Editing a nanobody against a DsrE family protein

The target is a DsrE family protein from Weissella soli: MDVIFHIDETIKWPTVLSNLKHMNEWYKQTGTTGTIELLINGEAVEQAMKASDVNFTEMIDRNIKIAVCQNSLDQRQIAKEDLKDAVSLVVPSGVVELAIKQQQGYSYIKP

The starting nanobody, numbered sequentially along its chain: QVQLVESGGGLVQAGGSLRLSCAASGSIFGIYQSGWYRQAPGKQRELVAVILSRGSTIYADSVEGRSTISSDNAKNTVYLQLSSLKPEDTAVYYCNAFVEYAGYPGLYEDYWGQGTQVTVSS

This is the structural model for those sequences.
């Protein structure tokens, strides 16, 4: 089962992190396999910066793939070099990534 | 189509060493993140080591100081060197890679190998 989580608002980080943790726990408990991806766009890209205190390490431990929208970075003048090392990739457009993954059979989840 | 194939597992004495290899084949433009996870009987899969997309590495506490992850991008291959092996390291070791598919630019997918058994005897 492949899932893509979406965050675009800074206030949602505690909820999104909790839901990602619970989804990963459910995968482990049930023996479910598949990709868990988090797509970050909008203002939420600010917490993907090295300077942010939001901790991405647990997502790496759980093999959650972290994608950040390039357009959202450009709008905020954030350089790729300033992103946390945990960011798996920077995609050209967040909404296009969401559309492509749903076409590939990913379940879309926006907490 | 991308496939990951692990090799280098087997039976080893406690205190010994192994080098695991994971070769990625298929239409690959690039590997953006790769690593090794392991699952012991009756336990959940856990991280062993990962190379992040920007080149830094993370190791699980249980193998830190006893393991080295590396990659050869020209061969699309990821290696895990394990040393000072303990019976607790007995598990199936899985390679994982986050890959951009060359036949479809912008398609990024997470791939898993079939696993290789590592058995550490006392």
């Amino acid at each position: 089962m492949d899932v893509i989580f979406h965050i675009d608002e800074t206030i949602k980080w505690p909820t999104v992190l909790s839901n990602l943790k619970h989804m990963n726990e459910w995968y482990k408990q049930t023996g479910t396999t598949g990709t868990i991806e988090l797509l970050i766009n909008g203002e939420a890209v600010e917490q993907a910066m090295k300077a942010s205190d939001v901790n991405f390490t647990e997502m790496i431990d759980r093999n959650i793939k972290i994608a950040v929208c390039q357009n959202s970075l450009d709008q905020r003048q954030i350089a790729k070099e300033d992103l946390k090392d945990a960011v798996s990739l920077v995609v050209p457009s967040g909404v296009v990534e969401l559309a492509i993954k749903q076409q590939q059979g990913y379940s879309y989840i926006k907490p | 189509q991308v496939q990951l194939v692990e090799s280098g597992g087997g039976l080893v004495q406690a205190g010994g060493s192994l080098r695991l290899s994971c070769a990625a084949s298929g239409s690959i433009f690039g590997i953006y993140q790769s690593g090794w996870y392991r699952q012991a009987p009756g336990k959940q899969r856990e991280l062993v080591a990962v190379i992040l997309s920007r080149g830094s590495t993370i190791y699980a506490d249980s193998v830190e100081g006893r393991s080295t992850i590396s990659s050869d991008n020209a061969k699309n291959t990821v290696y895990l060197q394990l040393s000072s092996l303990k019976p607790e390291d007995t598990a199936v070791y899985y390679c994982n890679a986050f890959v951009e598919y060359a036949g479809y630019p912008g398609l990024y997918e997470d791939y898993w190998g079939q696993g290789t058994q590592v058995t550490v005897s006392s």

All structures and binding effects described here were predicted by computation, and none were measured.

The first trial, Q33->A + F98->Q, scored below the starting design, which remained the parent. In the binder's CDR1, Q33 had hydrogen-bonded to target S88, while F98 in CDR3 had rested against target K65, S88 and L89. The variant could not be placed reliably. Removing both a polar partner and an aromatic surface probably undermined this patch, though their effects could not be separated.

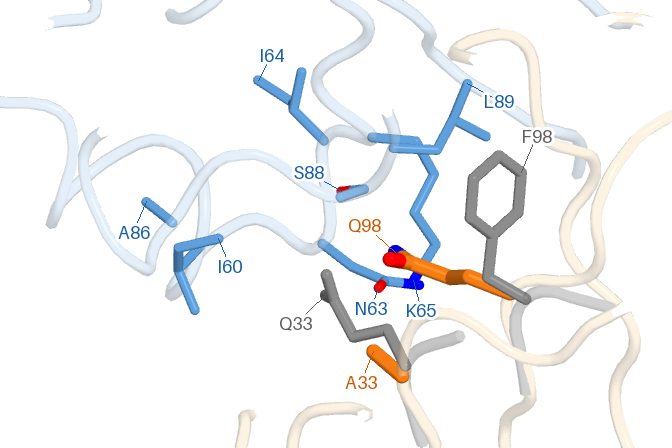
Q33->A + F98->Q overlaid on the parent's pose near target K65, S88 and L89, with old side chains gray, new ones orange and target residues blue. Only one of the repeated predictions is pictured each time, with dashes for its possible hydrogen bonds; the text counts only contacts that most of the models share.

With D110->E in CDR3, the modelled interaction got weaker. The aspartate had touched target T35 and formed a salt bridge with target K65. Glutamate keeps the charge but reaches one carbon further, which may have fitted poorly, although no dependable pose emerged to show this.

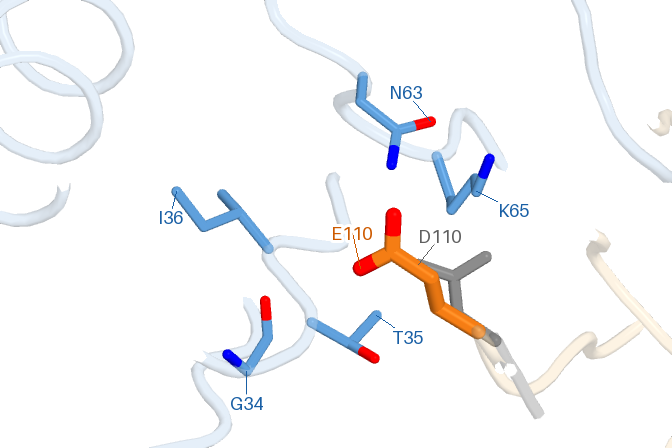
D110->E overlaid on the parent's pose near target T35 and K65.

G106->Y, also in CDR3, scored level with the parent and was not kept. Glycine had only grazed target E97. Tyrosine lay against target P92 and I100, its backbone bonded to target K101, and binder R54 gained a hydrogen bond to the target's K84 backbone. These extra contacts brought no predicted benefit.

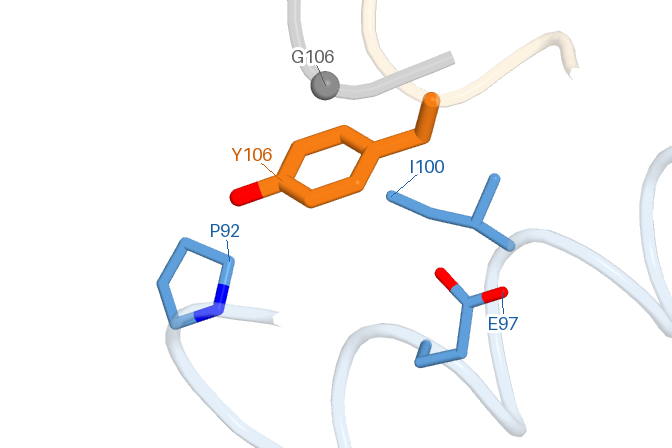
G106->Y beside target P92, E97 and I100.

Y32->N in CDR1 outperformed the parent in silico and replaced it. The tyrosine had hardly reached target S88, whereas asparagine hydrogen-bonded to its backbone. A small amide apparently suited this loop better than a large ring. Binder R54 again bonded to the K84 backbone, but that had not been enough in the previous trial.

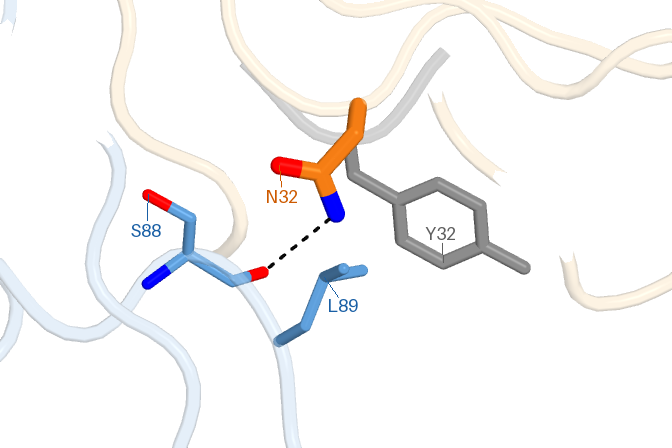
Y32->N beside target S88 and L89.

The next trial, S53->P + Y104->R + Y108->L, scored far below the parent. Binder S53 in CDR2 had hydrogen-bonded to the backbone of target V87 and S88. In CDR3, Y108 had covered target L89, and Y104 had made no lasting contact. Proline cannot donate a hydrogen bond, and leucine offers less surface than tyrosine, so either could have hurt. The variant's pose was too uncertain to tell.

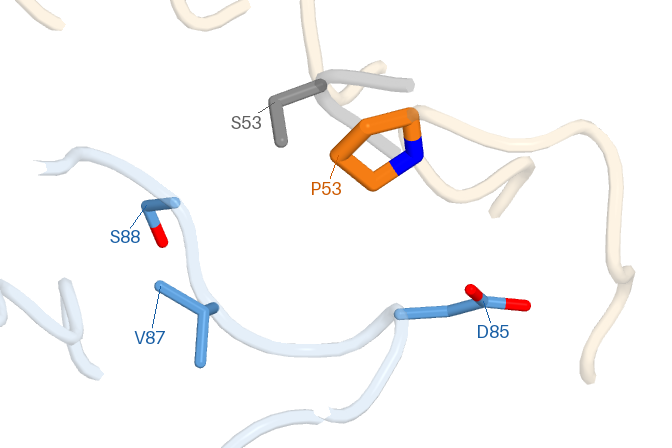
S53->P beside target D85, V87 and S88.

On its own, Y104->R was favored by the calculation and gave the new parent. Arginine only brushed target Q104, too little contact to explain the gain. The result did suggest that the preceding loss came from the edits at 53 or 108.

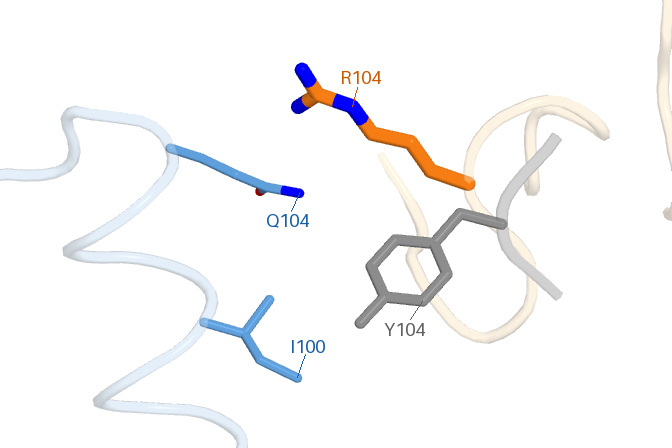
Y104->R near target I100 and Q104.

S53->L made the modelled interaction much weaker. Serine had bonded to the target's V87 backbone and sat against S88, but leucine only skimmed D85, V87, S88 and L89. Binder Y37 and R54 also lost their bonds to the backbone of target I60 and L83. Taken with the proline variant, this suggested that position 53 needed a small hydrogen-bonding side chain.

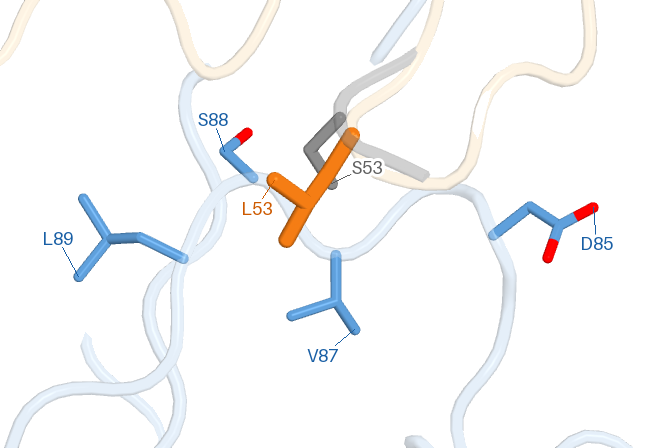
S53->L beside target D85, V87, S88 and L89.

N96->T + D110->N, both in CDR3, underperformed in silico. Position 96 exchanged a hydrogen bond to target K65 for one to target N63. N110 kept contact with target T35 and N63 but, being neutral, gave up the salt bridge to K65. That lysine thus lost two polar partners at once, a plausible cause. Binder Y37, R54 and F98 shed contacts too.

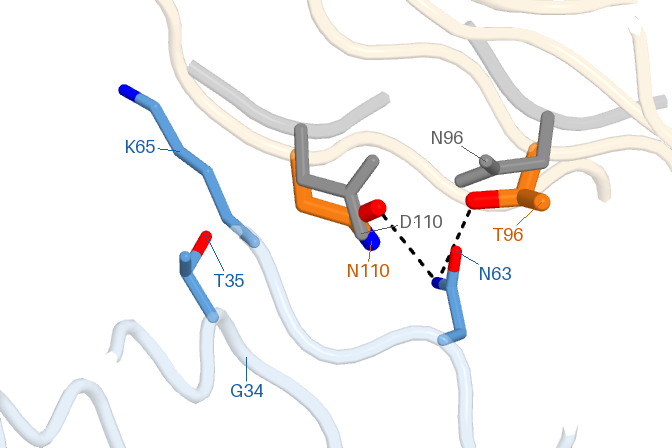
N96->T + D110->N beside target T35, N63 and K65.

The calculation disfavored Y108->F. The ring still lay on target L89, and new contacts with target K101 appeared, while binder framework residue L47 lost touch with target D61. Only a hydroxyl had been removed, and the contacts did not clearly account for the decline.

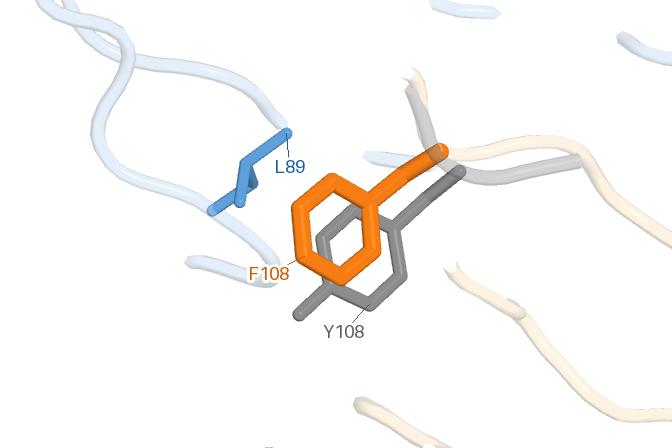
Y108->F beside target L89.

N96->T alone left the modelled interaction essentially unchanged, and the parent stayed. The hydrogen bond again moved from target K65 to N63, apparently an even trade. This pointed to D110->N as the costly part of the earlier pair, at least in that setting.

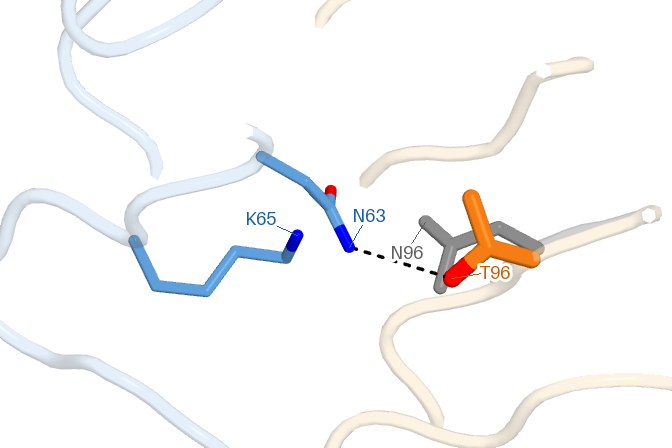
N96->T beside target N63 and K65.

Q33->E + N96->T + L107->Y scored above the parent, and all three edits were carried forward. E33 kept the hydrogen bond to target S88 and added a salt bridge with target K65, while T96 bonded to N63. In CDR3, position 107 shifted from target I100 to Q104 on the same helix. Since N96->T had been neutral alone, the new charge pair or the tyrosine probably helped, but neither was isolated.

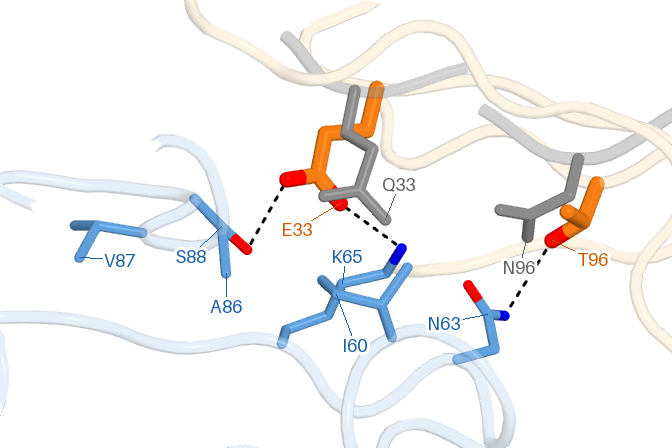
Q33->E + N96->T beside target N63, K65 and S88.

V99->I + D110->N strengthened the modelled interaction further, and this variant became the parent. Neither valine nor isoleucine at 99 in CDR3 made steady contact with the target. N110 lost the salt bridge but stayed against target T35 and K65, with a backbone hydrogen bond to T35. Binder Y107 spread onto target I100 and K101, and Y108 gained a backbone bond to K101. With E33 now pairing with K65, a second acid may have become dispensable, though the gain could have come from either edit.

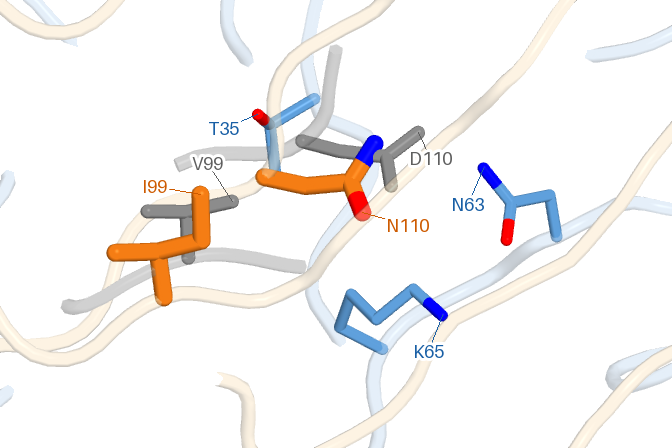
V99->I + D110->N with target T35, N63 and K65.

V50->F + R54->K + Y107->N fell far below the parent's score. In CDR2, F50 made fuller contact with target I60 than valine had. K54 kept a bond to the target's K80 backbone but lost arginine's contacts with L83 and salt bridge with D85. N107 bonded to target Q104 without covering I100 or K101, and binder E33 lost its salt bridge to K65. These losses together probably outweighed the gains.

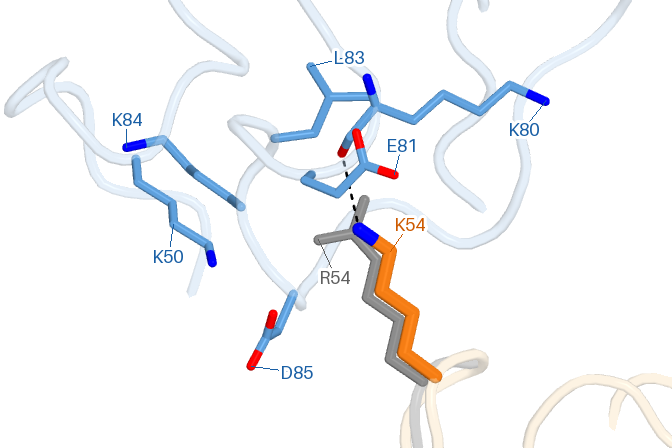
R54->K beside target K80, L83 and D85.

L52->R + Y107->K + Y108->H was strongly disfavored by the calculation. In CDR2, L52 had nestled against target I60 and D85, whereas arginine only bonded to the D85 backbone. K107 retained contact with target Q104 alone, and H108 stayed on L89 but lost the backbone bond to K101. Each edit made a largely nonpolar side chain more polar, which may have reduced the buried hydrophobic surface.

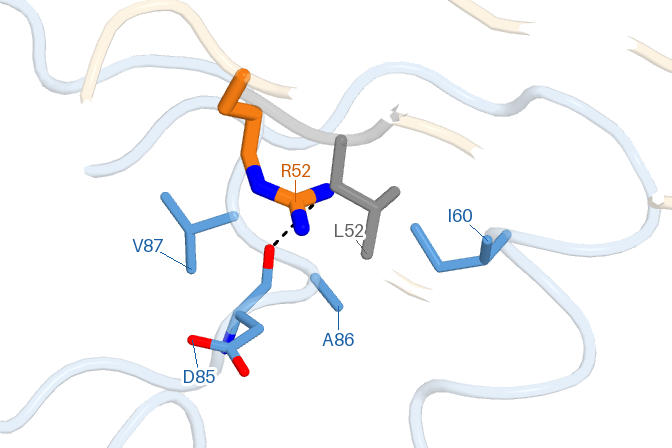
L52->R beside target I60, D85, A86 and V87.

L52->R by itself also underperformed in silico by a wide margin. Arginine bonded to the backbone of target D85, A86 and V87 but left I60, and binder E33, Y37 and L47 each lost a contact. This one edit was enough for a large predicted loss, suggesting that added hydrogen bonds could not replace the leucine's hydrophobic fit.

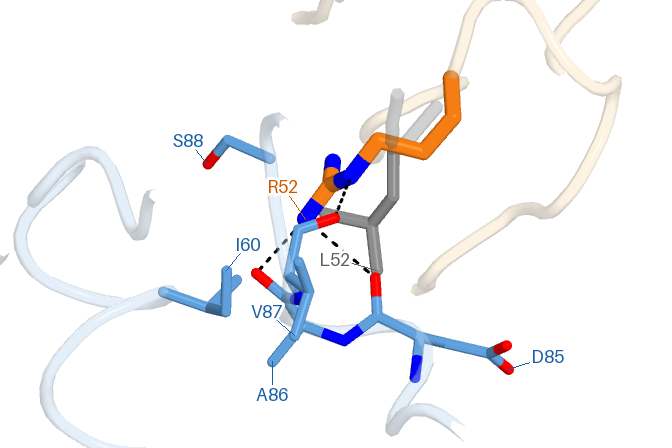
L52->R beside target I60, D85, A86 and V87, with the parent overlaid on the variant's pose.

With R104->Y + Y107->W + N110->L, the modelled interaction became far weaker. The first edit undid an earlier gain, the second enlarged the ring that had lain on target I100, K101 and Q104, and the third put a nonpolar side chain beside target T35 and K65. No trustworthy pose was obtained, so each remained only a possible cause.

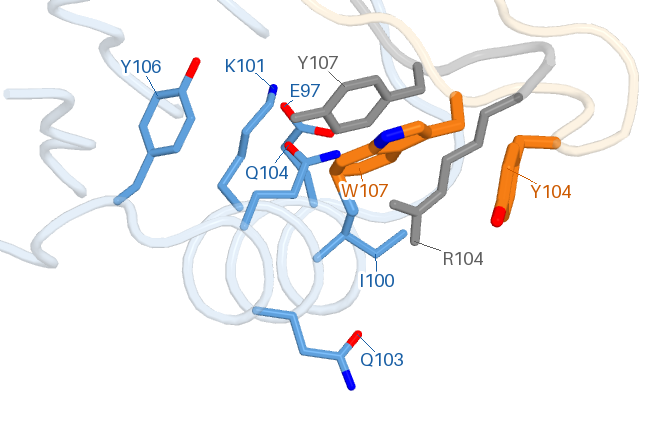
R104->Y + Y107->W near target I100, K101, Q103 and Q104.

The best design carried Y32->N + Q33->E + N96->T + V99->I + Y104->R + L107->Y + D110->N. It scored far above the start, with a confidently predicted interface.

Its sequence was: QVQLVESGGGLVQAGGSLRLSCAASGSIFGINESGWYRQAPGKQRELVAVILSRGSTIYADSVEGRSTISSDNAKNTVYLQLSSLKPEDTAVYYCTAFIEYAGRPGYYENYWGQGTQVTVSS

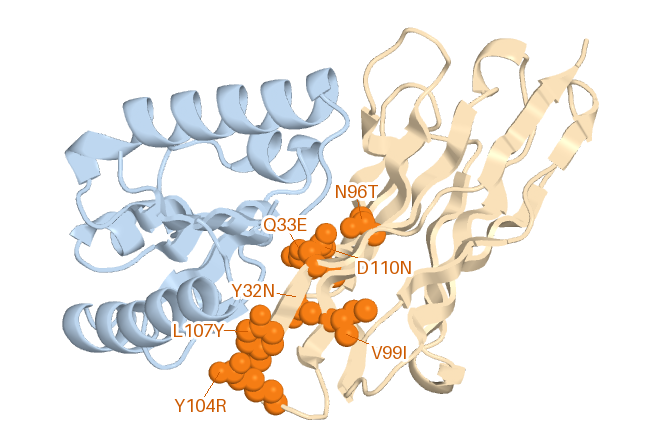
The final complex, with the target pale blue, the binder pale orange and side chains that differ from the start as orange spheres.

For this target, the predictions favored small polar groups along the backbone around V87 and S88, supplied by binder N32 and S53. They favored an acidic partner for target K65, and with glutamate at binder position 33, a neutral asparagine was accepted at 110. Leucine at binder position 52 suited target I60, beside framework residues L47 and Y37, while binder R54 paired with target D85.

In CDR3, the best design kept aromatic rings at 98 and 108 against target L89 and placed tyrosine at 107 on the helix bearing I100, K101 and Q104, although only 108 was edited alone. Arginine outperformed tyrosine at 104 in silico despite little contact. The predictions argued against leucine at 53, arginine at 52, phenylalanine at 108 and glutamate at 110, and against leaving target K65 without an acid.